# Reshaping a nanobody against a Sorangium synthase

The surface we are looking at is a set of strands with a helix alongside, on polyhydroxyalkanoic acid synthase from Sorangium. It offers aromatic side chains, exposed backbone and several acidic groups, and our binder, a nanobody, lies across it.

Here is the target: MNHTVHHDLNDEEAKSAVLRAMAKYCDRYAEYAPSIFWSDERRADLALSFKGFTLSGRLELRPRAVDFAIDMPLPLRMFNRMAIAAIDAEVRRCIDDAHRDRARRRAPSAVAQEAL

And here is the starting binder: QVQLVETGGGLVQAGGSLRLSCAASGNISSIYIMGWFRQAPGKQRELVAAINSGGITYYADSVKGRFTISRDNTKGSVYLQMNSLKPEDTAVYYCAAKLRRSVGPDYDYWGRGTQVTVSS

Folding the sequences together gives this model.
């Protein structure tokens, strides 16, 4: 099942936001031994073990977009939408945080005005 | 403190097979992922296959069905069986190890590499 999250970040900002989301995911699900296999700087395969199954996913960083896909084994395919929704929510949260951080960096001189 | 040594490279005709070995020494109980990368002249280094401490494997699309990665947990060794070799598989092959469950693409330790040459 494929899904895309769109954003207005540059490539470096988007990569940082996605890496933060992946780190939170790995921490939250540490007992399932998540693994991330980067094939290059923009593409990664993800895997974890759940109740004897290997759950797999793919991620790709594109300009202004993050693509991800989830390959659930047949007995677990009923959870595809829930899994996609959870990943989408976390990725969007990290992208929104990155937009706020960029806006703060673009708001110079407030401290200098107060000193006057 | 992990040292990685690759062996098993060489010259082989197209359609042939090679088995690469990677011996890890030092603090090998902390290794989370071991992987095989390759780099042809003028090309970027690419991940070919990887295996985590729990036995979950990854293969690049270009080698699926032809290459098999395996691990001997007691010896800290990782192997790459390469079958149905093609001239496009010609590269220096590197063993790499990642010690922590990090989310980024970087590996912590690298071997010196072994040349694989596939002639037509």
């Amino acid at each position: 099942m494929n899904h895309t999250v769109h954003h207005d970040l540059n490539d470096e900002e988007a990569k940082s936001a996605v890496l933060r989301a992946m780190a939170k995911y790995c921490d939250r699900y540490a007992e399932y031994a998540p693994s991330i296999f980067w094939s290059d700087e923009r593409r990664a395969d993800l895997a974890l073990s759940f109740k004897g199954f290997t759950l797999s996913g793919r991620l790709e960083l594109r300009p202004r977009a993050v693509d991800f896909a989830i390959d659930m084994p047949l007995p677990l395919r009923m959870f595809n939408r829930m899994a996609i929704a959870a990943i989408d929510a976390e990725v969007r949260r990290c992208i929104d945080d990155a937009h706020r951080d960029r806006a703060r960096r673009r708001a110079p001189s407030a401290v200098a005005q107060e000193a006057l | 403190q992990v040292q990685l040594v690759e062996t098993g490279g060489g010259l082989v005709q197209a359609g042939g097979s090679l088995r690469l070995s990677c011996a890890a020494s030092g603090n090998i109980s902390s290794i989370y992922i071991m992987g095989w990368f390759r780099q042809a002249p003028g090309k970027q280094r690419e991940l070919v296959a990887a295996i985590n401490s729990g036995g979950i494997t990854y293969y690049a699309d270009s080698v699926k069905g032809r290459f098999t990665i395996s691990r001997d947990n007691t010896k800290g060794s990782v192997y790459l069986q390469m079958n149905s070799l093609k001239p496009e598989d010609t590269a220096v092959y590197y063993c790499a190890a990642k010690l922590r469950r990090s989310v980024g693409p970087d590996y912590d330790y690298w071997g010196r590499g072994t040349q694989v040459t596939v002639s037509s």

Every structure and every change in binding here is predicted, not measured. Numbering runs sequentially along each chain, without an antibody scheme.

At the start, binder I33, L47, A50 and Y58 gather around target F37, while binder Y32 and N52 hydrogen-bond to target S35. From CDR3, V103 reaches between the target's helix and strand. Each variant is built on the best design so far, the incumbent.

## 1. R100->N

Our prediction for R100->N is essentially unaltered binding. Neither side chain makes a lasting contact with the target from this CDR3 position, so there is probably little to gain or lose. We keep the starting design.

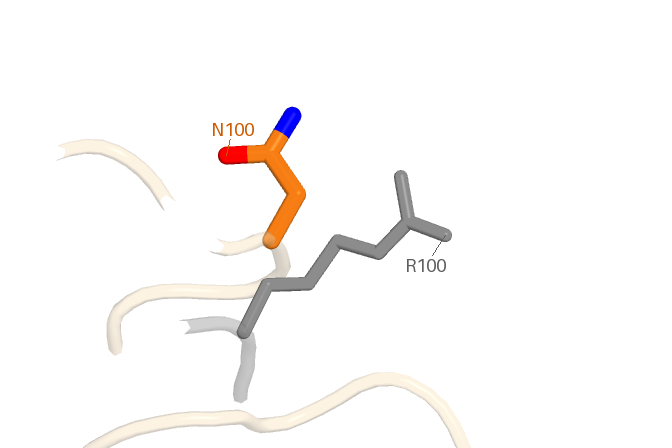
R100->N, with the old side chain gray and the new one orange; target residues, blue in close-ups, are too distant to appear. Throughout, dashed lines are the polar contacts of just the one model drawn; the text counts only contacts that most of the models share.

## 2. Y32->N/Y58->W/P105->R

Y32->N/Y58->W/P105->R is predicted to benefit binding, and becomes the incumbent. In CDR1, N32 preserves the tyrosine's hydrogen bonds to target S35 and the P34 backbone. In CDR2, W58 still lies against target F37 and D45, adding contact with S39 and a hydrogen bond to D45. In CDR3, R105 retains proline's contact with target W38, reaches D40 and forms a salt bridge with E41.

Binder K98 and G104 also gain hydrogen bonds to the target strand. A broader ring and a positive charge near acids both make chemical sense, but we cannot divide the credit.

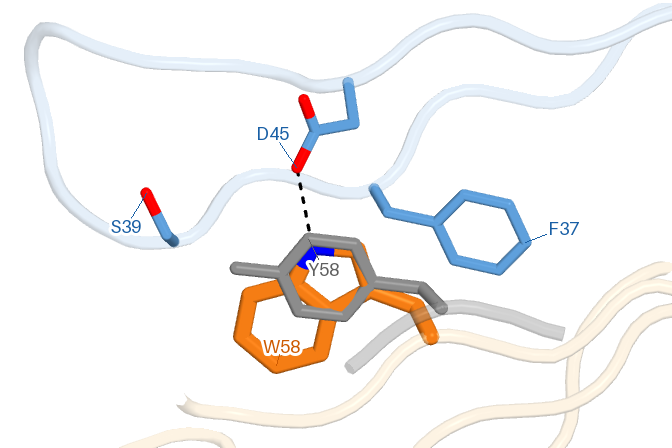
Y58->W beside target F37, S39 and D45.

## 3. N32->R/R101->M/G104->P

The computed affinity of N32->R/R101->M/G104->P comes out far behind the incumbent's. Beforehand, binder N32 hydrogen-bonds to target P34 and S35, binder R101 brushes target D27, and the binder's G104 backbone bonds to target W38. The variant cannot be placed reliably, so we have no new contacts to examine. Proline might distort CDR3, but that is conjecture.

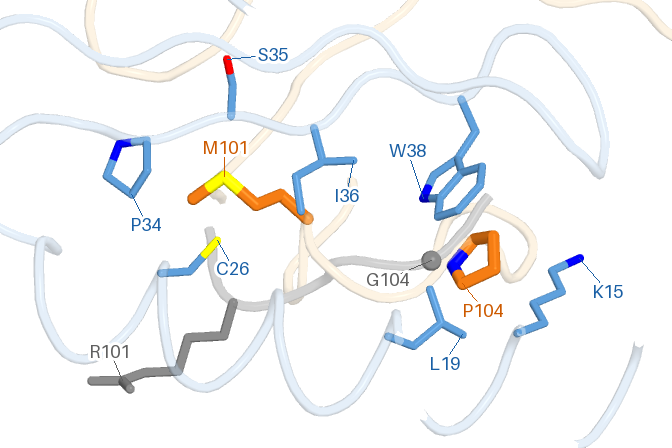
G104->P and R101->M, with target residues including L19, C26 and W38.

## 4. R105->I

Were the binder to take on R105->I, we would expect no real change in binding. Isoleucine still rests against target W38, D40 and E41, though the salt bridge goes, as does binder G104's hydrogen bond. Covering this patch may matter more than charge. R105 stays.

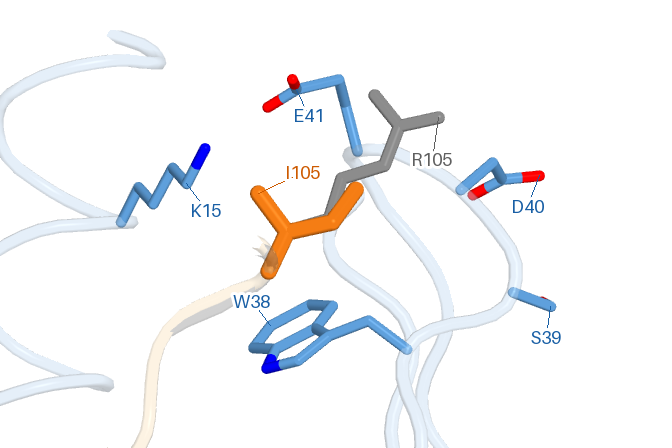
R105->I near target W38, D40 and E41.

## 5. S102->N

The sequence containing S102->N is modelled as binding about as tightly as the incumbent. Neither small polar residue engages the target steadily from this spot in CDR3, which probably explains the tie. We keep serine.

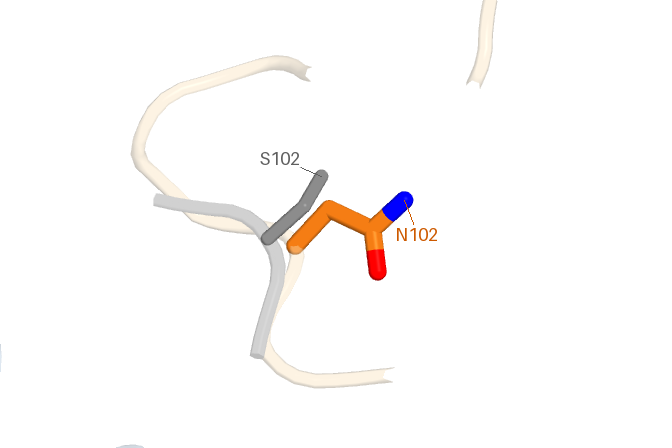
S102->N, with no target residue near enough to draw.

## 6. I56->T/R105->K

A quick look at I56->T/R105->K: it seems to hurt predicted binding. K105 reproduces arginine's contacts, including the salt bridge to target E41. In CDR2, however, I56 sits against target A47 and T54, which the smaller, more polar threonine only skims. That loss is the likelier cause, although the edits come together.

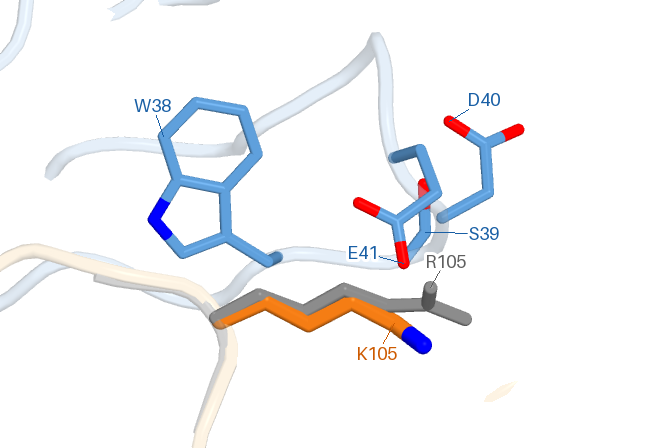
R105->K alongside target W38, S39, D40 and E41.

## 7. G104->N

For G104->N, the calculation returns much the same binding. Glycine's backbone hydrogen bond to target W38 gives way to asparagine's contact with L19 on the target helix. One may offset the other, and the incumbent stands.

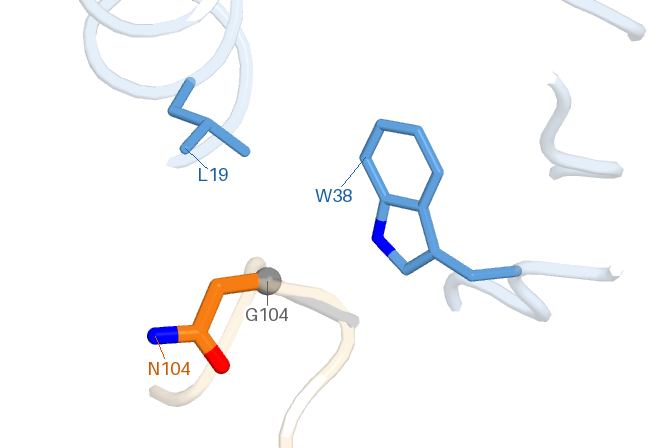
G104->N with target L19 and W38.

## 8. N52->G/R101->S/V103->F

Relative to the incumbent, N52->G/R101->S/V103->F is expected to be detrimental to binding. Glycine removes the CDR2 asparagine's hydrogen bond to target S35, and S101 gives up a faint touch on target D27. F103 keeps the backbone bond to target W38 and contact with A23 and C26, but loses L19, M22 and I36. The ring may fit poorly where valine nestles, though the missing amide could matter as much.

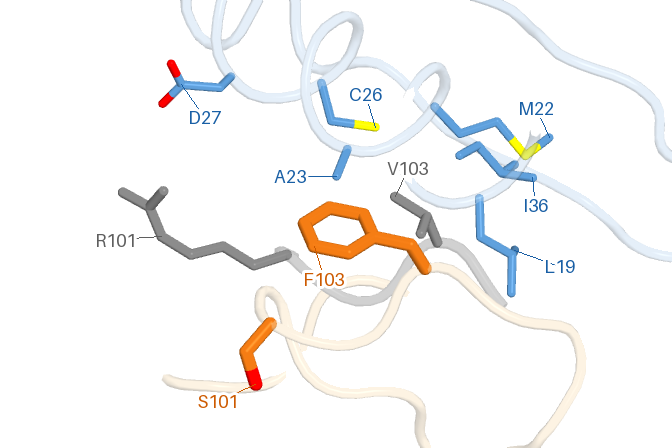
V103->F and R101->S near target L19, M22, A23, C26, D27 and I36.

## 9. I33->L/S102->N

In predicted affinity, I33->L/S102->N comes out even with the incumbent. In CDR1, leucine holds on to target F37 but lets go of S35, while N102 remains disengaged. Binder L47 gains contact with target F37 as a few contacts slip elsewhere. A similar-sized hydrophobic residue seems acceptable at 33, but neither edit is kept.

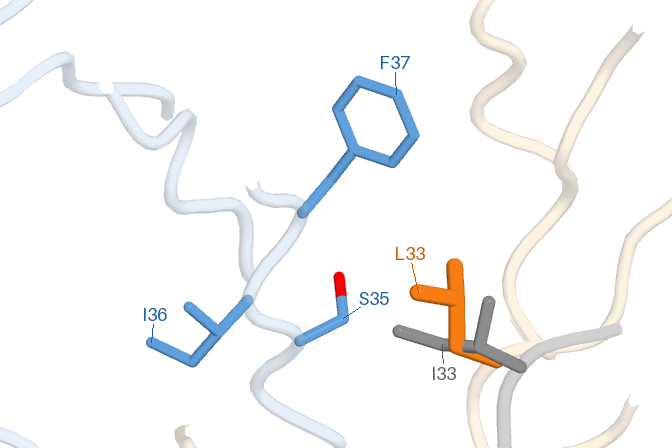
I33->L beside target S35, I36 and F37.

## 10. I56->L/W58->F/V103->P

Were we to adopt I56->L/W58->F/V103->P, the predicted result would be a large loss of binding. The original residues cover both the target's strands and its helix, and no dependable arrangement emerges for their replacements. Phenylalanine lacks tryptophan's donor for target D45, and proline could disrupt the backbone bond to target W38. Both explanations remain guesses.

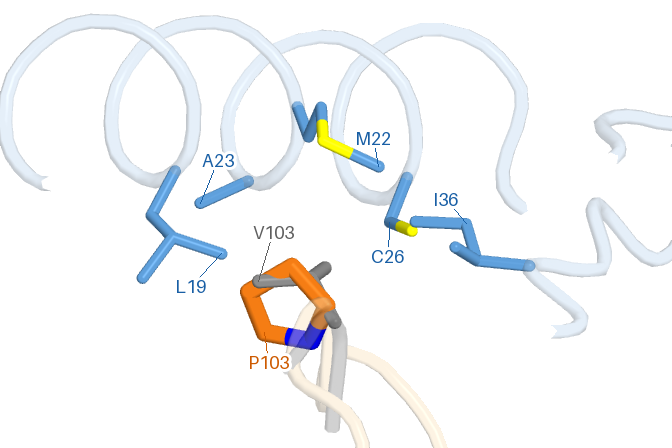
V103->P with target L19, M22, A23, C26 and I36.

## 11. W58->H

With W58->H, the sequence is computed to bind more loosely. Histidine still meets target F37 and hydrogen-bonds to D45, but loses tryptophan's close packing against S39 and D45. Because this edit stands alone, we can reasonably infer that the larger ring contributes something beyond its hydrogen bond.

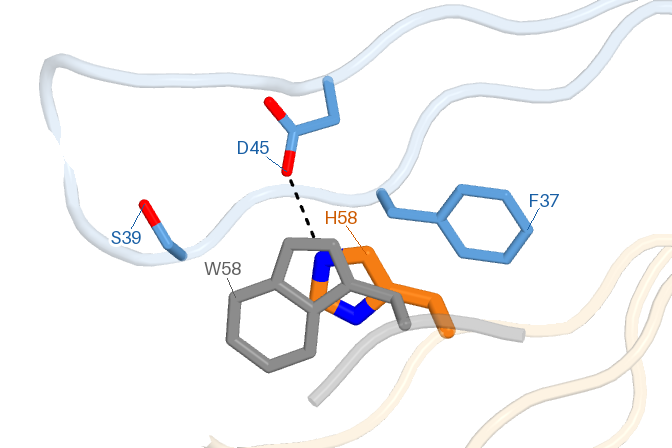
W58->H near target F37, S39 and D45.

## 12. S53->P

Now S53->P: it seems to help modelled binding, and we carry it forward. Serine has no stable target contact, and proline only grazes target S35. Elsewhere, binder N32 settles against target S35 and binder L47 against target F37, while contacts with target A47, S39 and C26 drop away. Those exchanges do not clearly explain the gain. Perhaps proline steadies CDR2 in a useful shape.

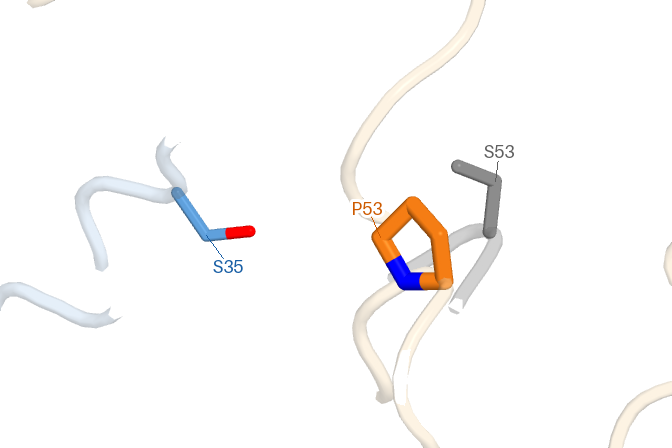
S53->P beside target S35.

## 13. V103->W

The prediction for V103->W is impaired binding. Tryptophan preserves the backbone bond to target W38 and contact with A23 and I36, but trades L19 and M22 for C26 and P34. Even a new salt bridge from binder R101 to target D27 does not compensate. As with phenylalanine, a bulky ring apparently misses the niche that valine fills.

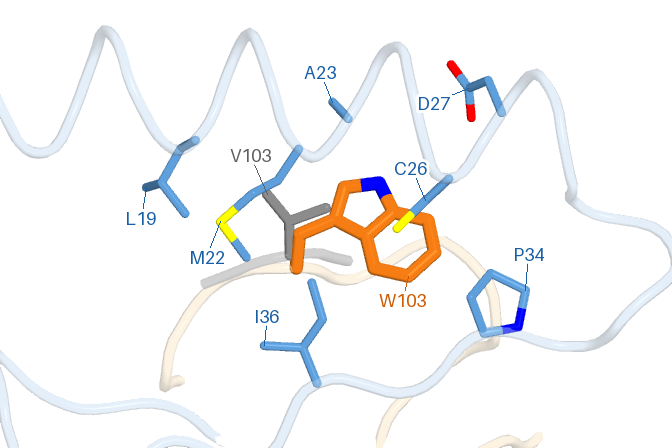
V103->W with target residues including L19, M22, C26 and P34.

## 14. I33->V/G104->Y

I33->V/G104->Y is predicted to be strongly detrimental to binding. The shorter V33 loses target F37 and only brushes S35 and I36. Y104 leans on target L19, which glycine scarcely reaches. Lost packing at 33 is a plausible cause, but so is strain from a large ring in CDR3, and we cannot separate them.

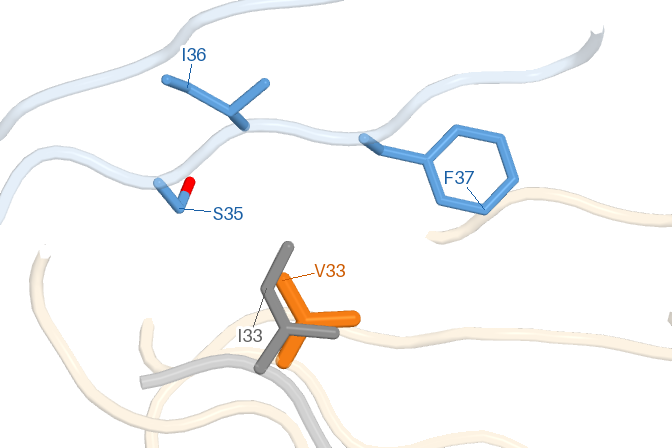
I33->V next to target S35, I36 and F37.

## 15. P53->A/W58->K/G104->L

Set against the incumbent, P53->A/W58->K/G104->L comes out behind in computed affinity. A53 loses proline's light touch on target S35, and L104, like glycine, hardly meets target L19 or W38. K58 contacts target F37 and S39 and forms a salt bridge with D45. That charge pair may be a poor substitute for tryptophan's ring, although removing the helpful proline could also explain the result.

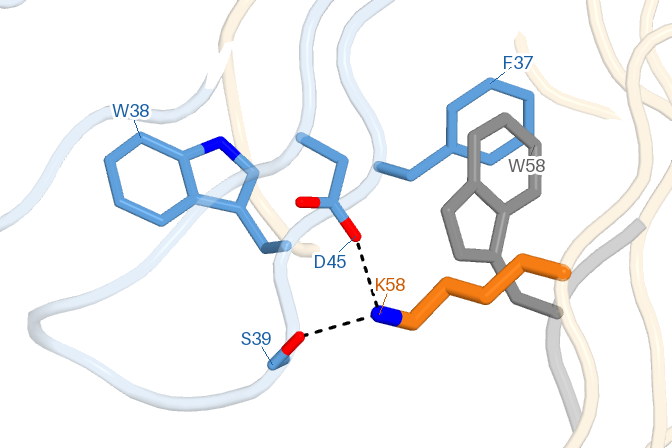
W58->K with target F37, W38, S39 and D45.

## 16. N52->T/G104->L

Were the binder to take on N52->T/G104->L, we would expect a large loss of binding. Threonine stays against target S35 but loses asparagine's hydrogen bond, and leucine adds no firm contact. Binder R101 pairs with target D27, without rescuing the variant. The missing hydrogen bond is a natural suspect, though leucine may also disturb the loop.

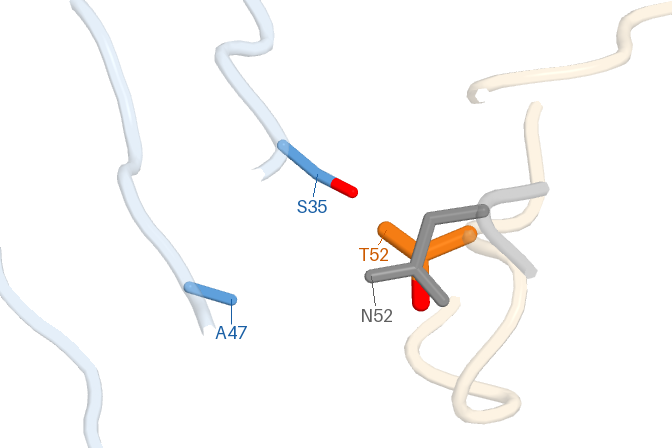
N52->T near target S35 and A47.

## 17. N52->H/V103->E/Y107->F

The sequence containing N52->H/V103->E/Y107->F is predicted to bind far more loosely. It alters a hydrogen-bond partner of target S35, the valine against the target helix, and a CDR3 tyrosine just within reach of target F37. No trustworthy complex results, so contacts cannot tell us why. Burying glutamate among hydrophobic side chains would plausibly be costly.

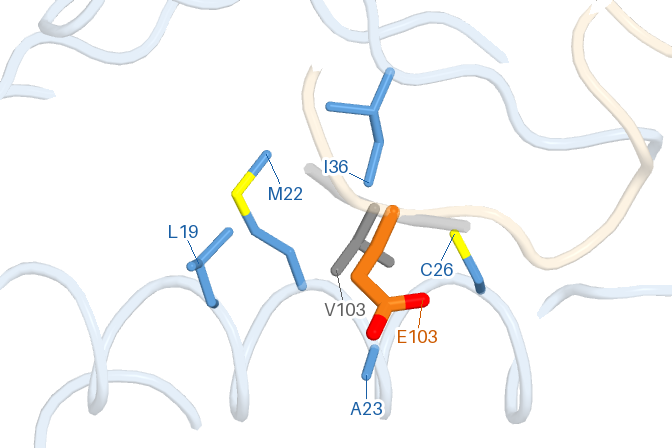
V103->E with target L19, M22, A23, C26 and I36.

## 18. R100->N/Y107->F

A quick look at R100->N/Y107->F: it seems to help predicted binding, and both edits are kept. F107 rests against target F37, which tyrosine only grazes. N100 gives up the hydrogen bond that arginine by now makes to the target's A30 backbone, and lightly touches target A33.

Meanwhile, binder R101 gains a salt bridge to target D27, and binder R105 a hydrogen bond to the target's S39 backbone. Closer aromatic packing and a resettled CDR3 may both contribute, since neither edit is tried alone on this incumbent.

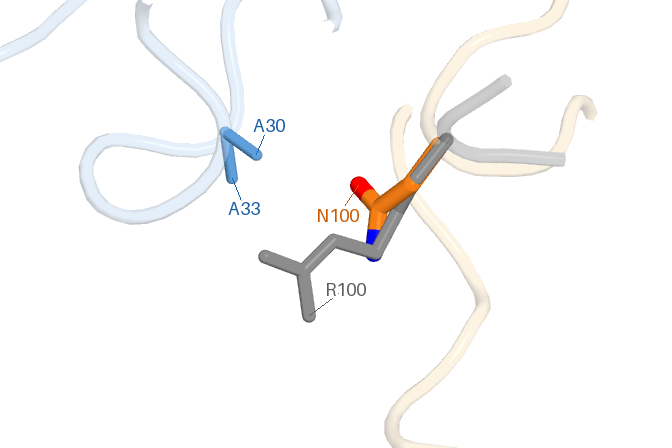
R100->N near target A30 and A33.

## What this target wants

Our best design carries Y32->N/S53->P/Y58->W/R100->N/P105->R/Y107->F. It is predicted to bind far better than the start, with a confidently modelled interface.

Here is its sequence: QVQLVETGGGLVQAGGSLRLSCAASGNISSINIMGWFRQAPGKQRELVAAINPGGITWYADSVKGRFTISRDNTKGSVYLQMNSLKPEDTAVYYCAAKLNRSVGRDFDYWGRGTQVTVSS

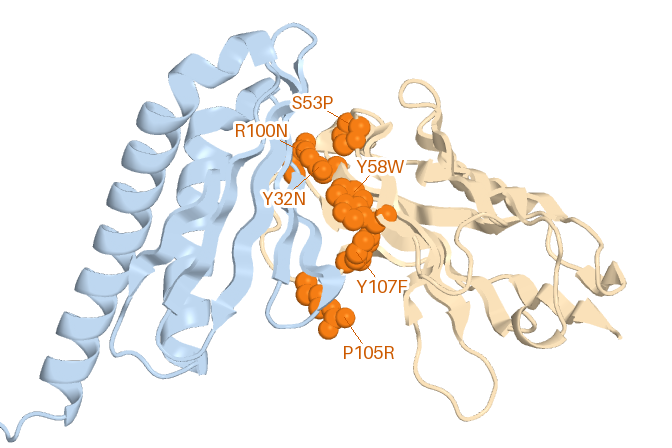
The whole final complex, with the target pale blue, the binder pale orange and side chains that differ from the start as orange spheres.

The predictions favor a hydrophobic collar around target F37, built from binder I33, L47, A50, W58 and F107. At 58 they prefer a broad ring that also hydrogen-bonds to target D45. They favor small amides at binder 32 and 52 to meet target S35, and proline next door at 53.

In CDR3, they favor compact, hydrophobic V103, tucked against target L19, M22, A23 and I36, with its backbone bonded to target W38. Binder 105 should cover target W38 and D40, but its charge appears optional. Binder 102 and 104 both tolerate asparagine.

What should we avoid? The clearest warnings are a bulky ring at binder 103 and histidine at 58. Less certainly, because those edits come in groups, the predictions discourage shortening 33 or 56, replacing N52, putting charge or proline at 103, and putting proline or large residues at 104. Across these variants, a close fit appears to count for more than an extra salt bridge.